An arginine stands in a loop of ferredoxin III from Pseudomonadota, offering a binder both a positive charge and a long flank to lean against. That protein, or possibly one domain of it, was the target for a 113-residue nanobody. All structures and binding effects here were computed, and none is an experimental finding.

Target sequence: MADFTITLPSGRAWTPKFAESINEEKCIGCGRCFKVCGRDVLQLVGLNDEGERIAVGDDEDDDEYEKKVMTIANPENCVGCEACMKICPKKCYTHSAAQAA

Starting nanobody: DVQLVESGGGLVQPGGSLRLSCAASESFSFDYNHAWYRQGPGEQRELVAVILHLDLTGYADSVKGRFTISRDNAKNMVYLLMSNLRPEDTAVYYCNRFRYGPWGQGTQVTVSS

Numbering runs sequentially along each chain, without an antibody scheme. In the starting model, CDR1 and CDR2 met that arginine, target Arg39. CDR2 also lay along the target's N-terminal stretch, from Phe4 to Trp14, while CDR3 covered its Phe18, Glu20, Pro75 and Glu76. Every swap was made in the nanobody, on the best design so far, called the baseline.

## Variant 1: positions 32, 53 and 57

Tyr32Leu, His53Ala and Thr57Ile came together. In CDR1, Tyr32 had grazed target Arg39 and Asn77. In CDR2, His53 had hydrogen-bonded to Arg39 and packed against it and Val79, while Thr57 brushed Ile6 and Thr7.

The predicted effect on binding was favorable, and this became the baseline. Leu32 and Ala53 made only glancing contacts, and binder Leu56 stopped packing against target Leu8. However, Ile57 formed a backbone-to-backbone hydrogen bond with target Thr7, and binder Asn33 gained one to the Glu76 backbone. Isoleucine favors an extended chain, which may have helped the strand pairing, but no swap could be credited alone.

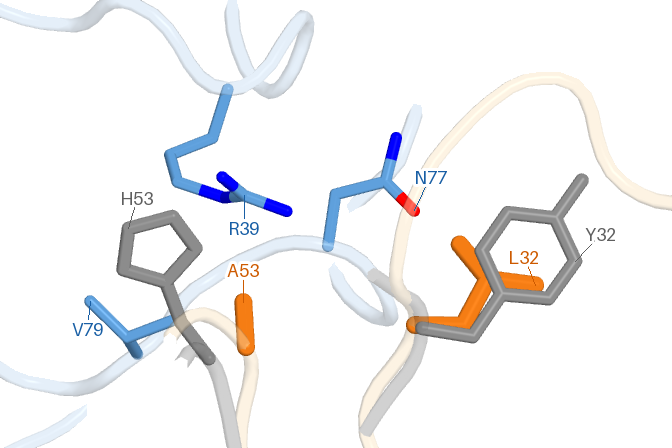
His53Ala and Tyr32Leu near target Arg39, Asn77 and Val79, with old side chains gray, new ones orange and target residues blue. Each close-up shows one of several predicted models, with close polar atoms joined by dashes; the text counts only contacts that most of the models share.

## Variant 2: position 58

Gly58Arg put a long, charged side chain into CDR2, where the glycine had lightly touched target Phe4, Thr5 and Ile6.

On a first look, it seemed to hurt predicted binding badly, and the baseline stood. No reliable pose emerged. The backbone probably ran too close to the target here to leave room for arginine.

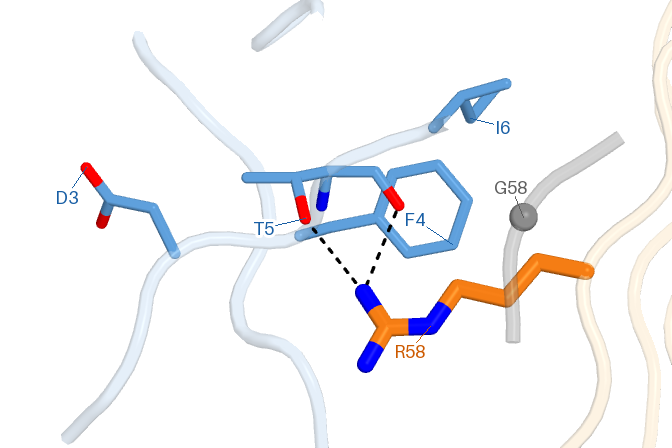
Gly58Arg beside target Asp3, Phe4, Thr5 and Ile6.

## Variant 3: positions 53 and 58

Ala53Asp was paired with Gly58Ile. The alanine had grazed target Arg39 and Val79, and the glycine Phe4 through Ile6.

The pair appeared to diminish modelled affinity sharply and was dropped. The complex could not be placed with confidence. Aspartate might in principle pair with Arg39, but crowding at position 58 could have masked any benefit.

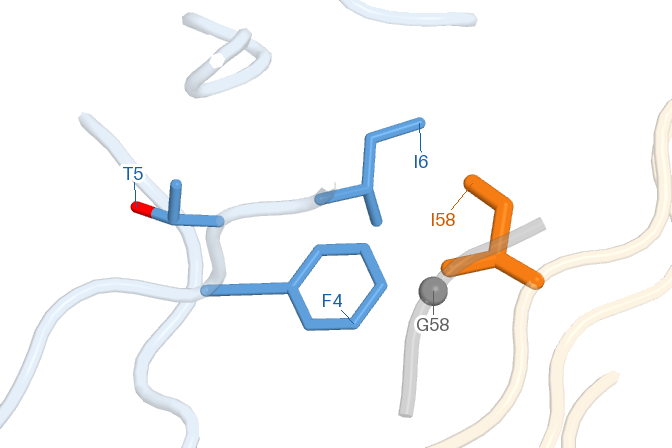
Gly58Ile beside target Phe4, Thr5 and Ile6.

## Variant 4: position 54

Leu54Tyr replaced a CDR2 leucine that had no steady contact with the target.

The predicted grip tightened, and the tyrosine was kept. It packed against target Arg39, while binder Arg97 gained a hydrogen bond to Asn77. An aromatic ring suits arginine's flat, charged end and its aliphatic stem, a likely reason for this single swap's benefit.

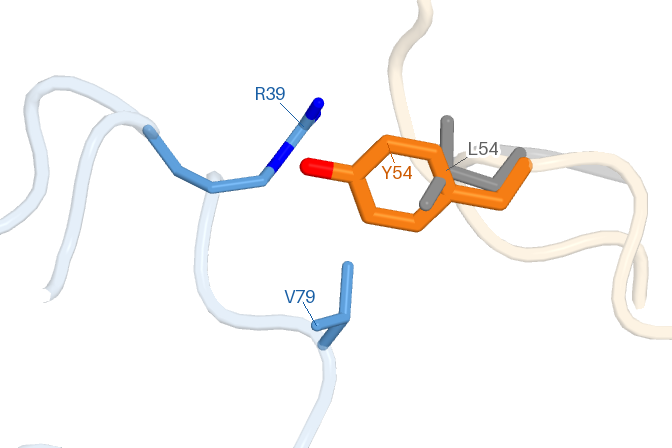
Leu54Tyr with target Arg39 and Val79.

## Variant 5: position 53

Ala53Tyr added a neighboring ring, where the alanine had only skimmed target Arg39 and Val79.

The computed effect was strongly detrimental, so alanine stayed. Tyr53 did pack against both residues, but binder Tyr54 lost Arg39 and Ile57 lost its backbone bond to Thr7. The bulky ring apparently won its contacts by displacing the rest of CDR2.

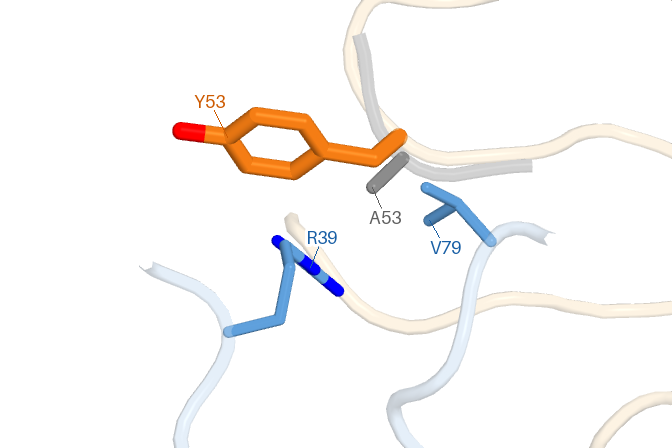
Ala53Tyr with target Arg39 and Val79.

## Variant 6: positions 34, 98 and 101

His34Leu in CDR1 accompanied Phe98His and Gly101Asn in CDR3. Only Phe98 had made steady contact, against target Phe18 and Ala98.

This set seemed to help binding in the model, and it became the baseline. His98 still packed against Phe18, though no longer against Ala98, and Leu34 and Asn101 stayed clear of the target. Binder Arg99 gained a hydrogen bond to the Ala19 backbone and took over Pro75 from binder Tyr100. CDR3 may have settled into a better fit, though which swap caused that was unresolved.

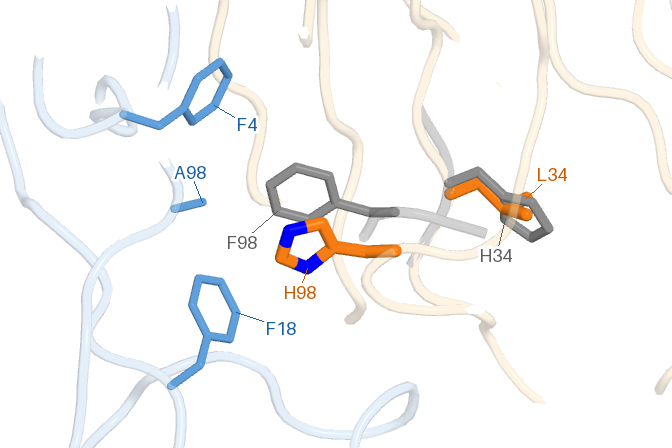
Phe98His and His34Leu with target Phe4, Phe18 and Ala98.

## Variant 7: positions 58, 59 and 100

Gly58Ala, Tyr59His and Tyr100Met were combined. Gly58 and Tyr59 had brushed the target around Phe4 and Thr5, and Tyr100 had rested against Glu76.

Predicted affinity fell steeply, and none was retained. There was no trustworthy pose. Even a methyl group may have been too much at position 58, although losing either tyrosine could also have mattered.

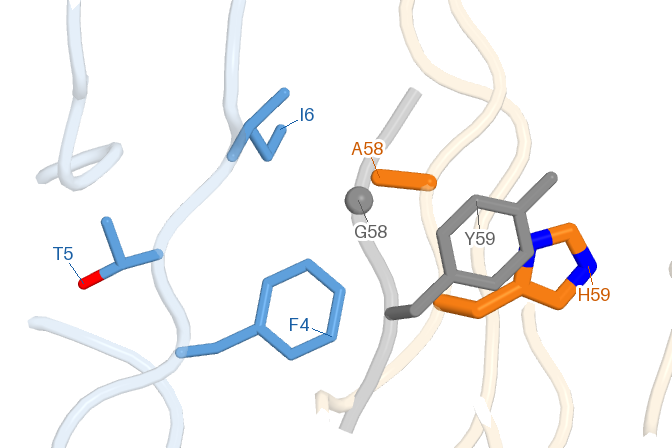
Gly58Ala and Tyr59His beside target Phe4, Thr5 and Ile6.

## Variant 8: positions 28 and 55

Phe28Ser in CDR1 and Asp55Asn in CDR2 changed residues with no lasting target contact.

The modelled grip neither tightened nor loosened appreciably, and the baseline was unchanged. Neither replacement engaged the target, consistent with both positions lying outside the contact surface.

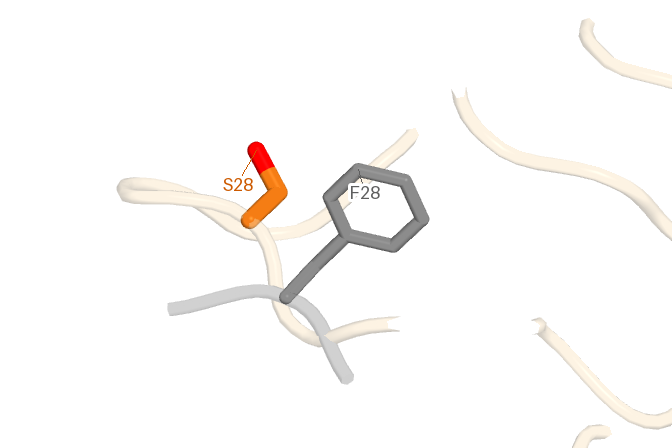
Phe28Ser, with no target residue close enough to be drawn.

## Variant 9: positions 28 and 29

Phe28Ser returned, now with Ser29Ile. Neither original CDR1 residue had touched the target consistently.

The effect on computed binding was favorable, and both were carried forward. Neither new side chain made steady contact, and binder Leu56 eased away from target Ile6, so the contacts did not explain the gain. Variant 8 pointed toward Ile29 as the difference, but that swap was never tested alone.

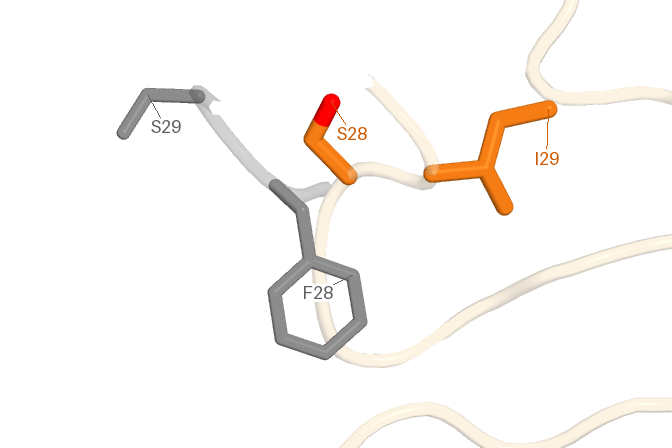
Phe28Ser and Ser29Ile, with no target residue near enough to show.

## Variant 10: positions 31, 59 and 99

The swaps were Asp31Lys, Tyr59Thr and Arg99Lys. Asp31 had made a backbone hydrogen bond to target Arg39, and Tyr59 had grazed Phe4 and Thr5. Arg99 had packed against Phe18 and Pro75, bonded to the Ala19 backbone and formed a salt bridge with Glu20.

The combination looked very damaging to predicted binding and was discarded. Positions 31 and 59 kept their contacts, but Lys99 held only the salt bridge. Binder Tyr100 regained Pro75, and framework Glu46 and Leu47 engaged target Ala101, without making up the loss. Lysine lacks arginine's broad, hydrogen-bonding head, a plausible cause, though Lys31 also brought positive charge near Arg39.

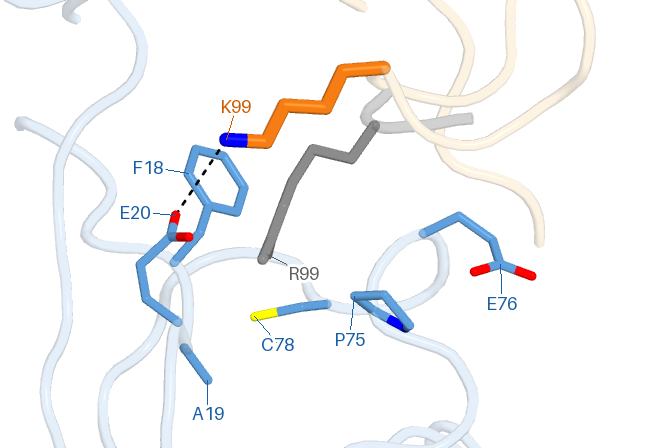
Arg99Lys with target Phe18, Ala19, Glu20, Pro75, Glu76 and Cys78.

## Variant 11: positions 58, 97 and 99

Gly58Ser joined Arg97Lys and Arg99Lys. Gly58 had skimmed target Phe4 through Ile6, Arg97 had packed against Glu76 and hydrogen-bonded to Asn77, and Arg99 had bridged Phe18, Ala19, Glu20 and Pro75.

Expected affinity was greatly diminished, and the baseline held. No convincing pose was found. Both charges were preserved, so arginine's shape may have mattered, but serine at 58 could have sufficed to cause the loss.

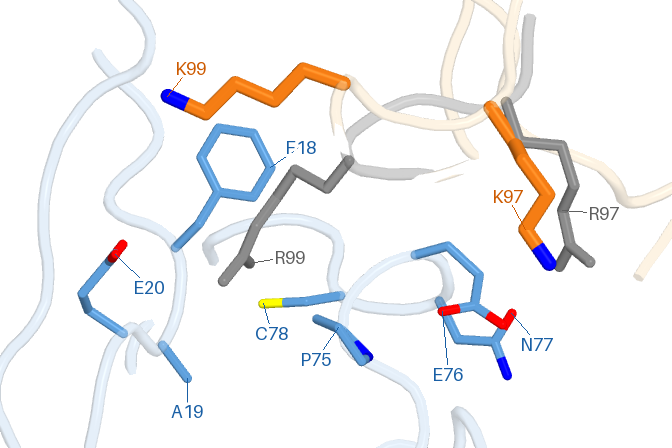
Arg99Lys and Arg97Lys, laid onto the baseline pose, near target Phe18 through Glu20 and Pro75 through Cys78.

## Variant 12: positions 57, 58 and 100

Ile57Met, Gly58Ile and Tyr100Lys altered the backbone partner of target Thr7, the glycine beside Ile6 and the ring against Glu76.

The predicted grip loosened drastically, and the variant was set aside. Its pose was too uncertain to show whether Lys100 could pair with Glu76. Bulk at position 58 was again a suspect.

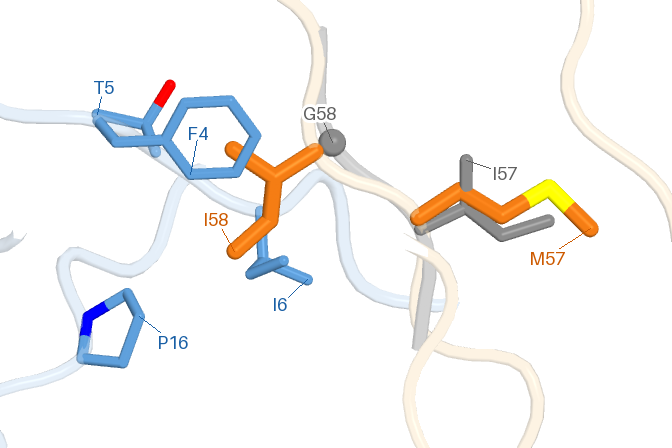
Gly58Ile and Ile57Met, laid onto the baseline pose, near target Phe4, Thr5, Ile6 and Pro16.

## Variant 13: positions 57, 58 and 100

Ile57Leu, Gly58Trp and Tyr100Leu put hydrophobic replacements at those same positions, which had faced target Thr7, Phe4 through Ile6, and Glu76.

The modelled effect was severely detrimental, and nothing was kept. The nanobody found no dependable placement. Although the nearby Phe4 and Ile6 are greasy, there was probably no pocket for a tryptophan; the leucines could not be judged separately.

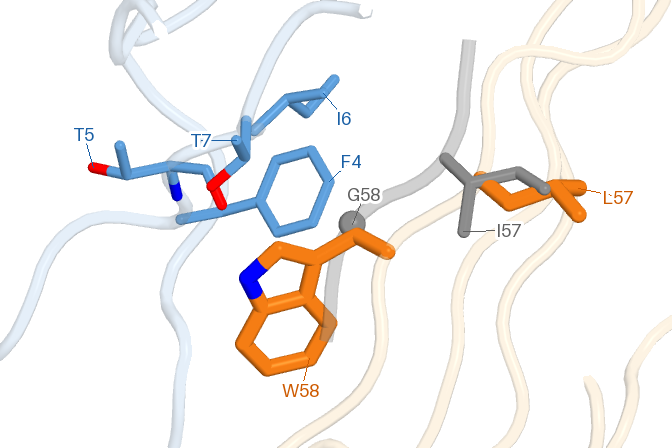
Gly58Trp and Ile57Leu beside target Phe4, Thr5, Ile6 and Thr7.

## Variant 14: positions 33 and 99

Asn33Ser shortened the CDR1 residue that had hydrogen-bonded to the backbone of target Glu76 and Cys78. Arg99Ile replaced the residue spanning Phe18, Ala19, Glu20 and Pro75.

Together they seemed to hurt computed binding greatly and were not adopted. The model gave no credible pose. Serine may have been too short to reach, and an isoleucine side chain can form neither a salt bridge nor a hydrogen bond.

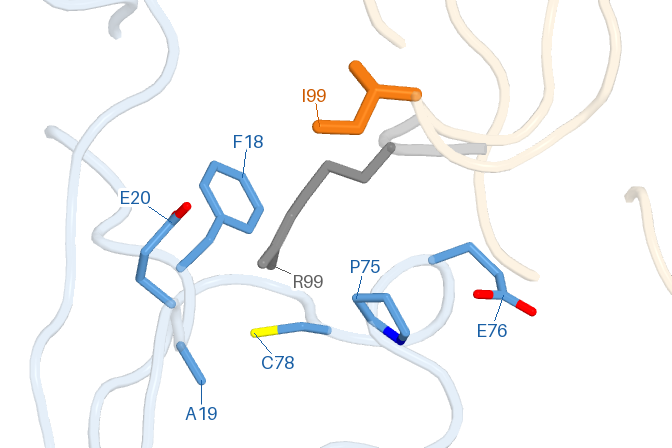
Arg99Ile, laid onto the baseline pose, near target Phe18, Ala19, Glu20, Pro75, Glu76 and Cys78.

## Variant 15: positions 50, 97 and 99

Val50Ile came with Arg97Tyr and Arg99Asp. Val50 had packed against target Phe4, Arg97 had held Glu76 and Asn77, and Arg99 the patch around Glu20.

Predicted affinity dropped markedly, leaving the baseline in place. Ile50 kept Phe4 and Tyr97 kept Glu76, but the Asn77 bond went, Asp99 had no steady partner, and binder Ile57 lost its Thr7 bond. New packing of binder Glu46 on Ala101 and Leu52 on Phe18 did not compensate. Exchanging positive charges for a negative one beside target glutamates was probably costly.

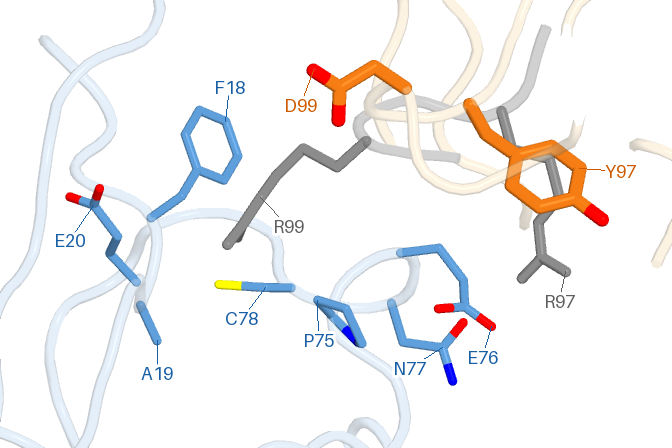
Arg99Asp and Arg97Tyr near target Phe18 through Glu20 and Pro75 through Cys78.

## Variant 16: positions 57, 58 and 59

Ile57Thr, Gly58Val and Tyr59Arg rewrote the CDR2 segment that had bonded to target Thr7 and brushed Phe4 through Ile6.

The computed grip became far looser, and the swaps were abandoned. No pose could be trusted. Threonine had been compatible with the starting complex, so suspicion fell more on Val58, with Arg59 not excluded.

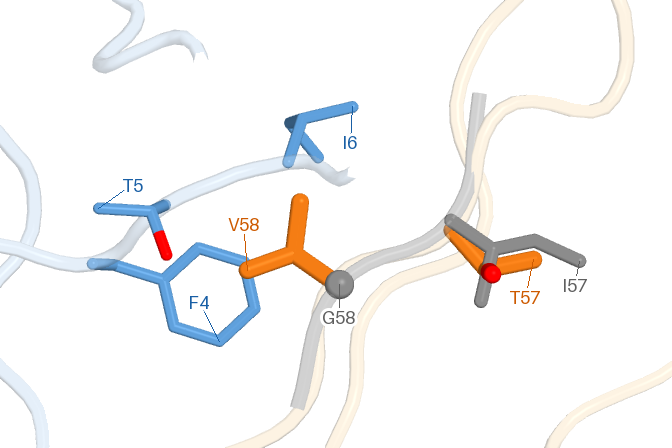
Gly58Val and Ile57Thr, laid onto the baseline pose, beside target Phe4, Thr5 and Ile6.

## Variant 17: positions 56, 57 and 100

Leu56Ile, Ile57Leu and Tyr100Trp were all conservative swaps. Leu56 had grazed target Ile6, Leu8 and Trp14, Ile57 had paired with the Thr7 backbone, and Tyr100 had leaned on Glu76.

The predicted effect was highly unfavorable, and the baseline remained. Trp100 kept Glu76 and Ile56 packed against Ile6, but binder Leu52 lost Ile6 and Leu57 lost the Thr7 bond. Binder Asn33 gained a bond to the Asn77 backbone, and framework Glu46 and Leu47 met Ala101. Moving the side-chain branch points may have upset the strand pairing enough to outweigh these additions.

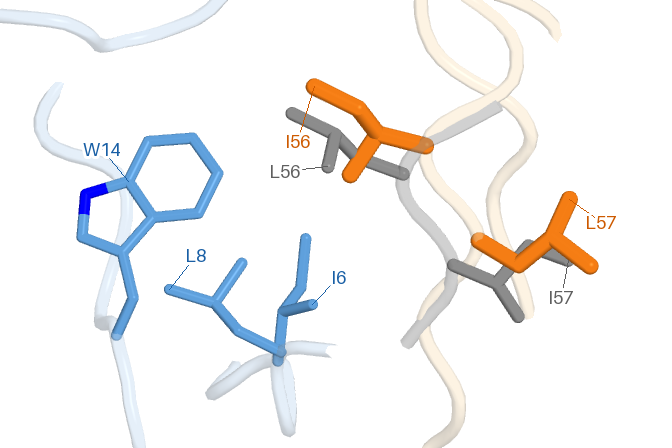
Leu56Ile and Ile57Leu with target Ile6, Leu8 and Trp14.

## Variant 18: position 98

His98Ile exchanged the CDR3 ring that had packed against target Phe18 for a branched aliphatic side chain.

It appeared to hurt modelled binding severely, so histidine stayed. Ile98 left Phe18 and merely grazed Glu76. Binder Arg99 gained a hydrogen bond to target Ser96 but lost its Glu20 salt bridge and Pro75 packing. Since phenylalanine and histidine had both packed against Phe18, a flat ring here probably also helped position Arg99.

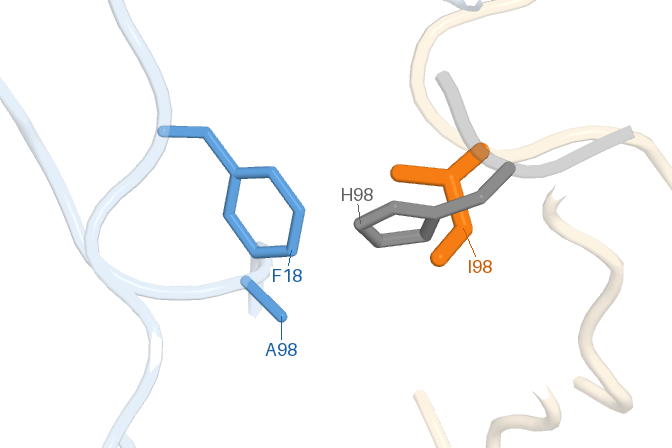
His98Ile with target Phe18 and Ala98.

## What this target wants

The best design was variant 9, carrying Phe28Ser, Ser29Ile, Tyr32Leu, His34Leu, His53Ala, Leu54Tyr, Thr57Ile, Phe98His and Gly101Asn. It was predicted to bind far better than the start, with a confidently modelled interface.

Final nanobody: DVQLVESGGGLVQPGGSLRLSCAASESSIFDLNLAWYRQGPGEQRELVAVILAYDLIGYADSVKGRFTISRDNAKNMVYLLMSNLRPEDTAVYYCNRHRYNPWGQGTQVTVSS

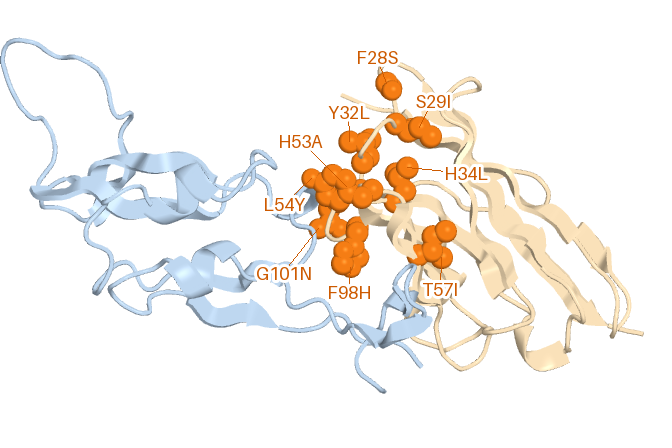
The final complex, target pale blue and binder pale orange, with side chains that differ from the start as orange spheres.

Along the target's N-terminal stretch, the predictions favor a close fit: binder Leu47 and Val50 against Phe4, Leu52 against Ile6, and Ile57 pairing backbones with Thr7. Binder position 58 is best left as glycine. Every variant that replaced it lost a reliable pose, although only arginine was tested alone.

At target Arg39, they favor an aromatic ring at binder position 54 and a small residue at 53, alongside the backbone bond from Asp31. Binder Asn33 supplies an amide for the backbone of target Glu76 and Cys78.

In CDR3, they favor a flat ring at 98 against target Phe18, Tyr100 against Glu76, and arginines at 97, for Glu76 and Asn77, and at 99, for Phe18, Ala19, Glu20 and Pro75. The arginines were only replaced in combinations, but no such variant held up, even with lysine. The changes to avoid are added bulk at 53 or 58, negative charge facing the target's glutamates, and new packing bought at the cost of the Thr7 backbone bond or Arg99's contacts.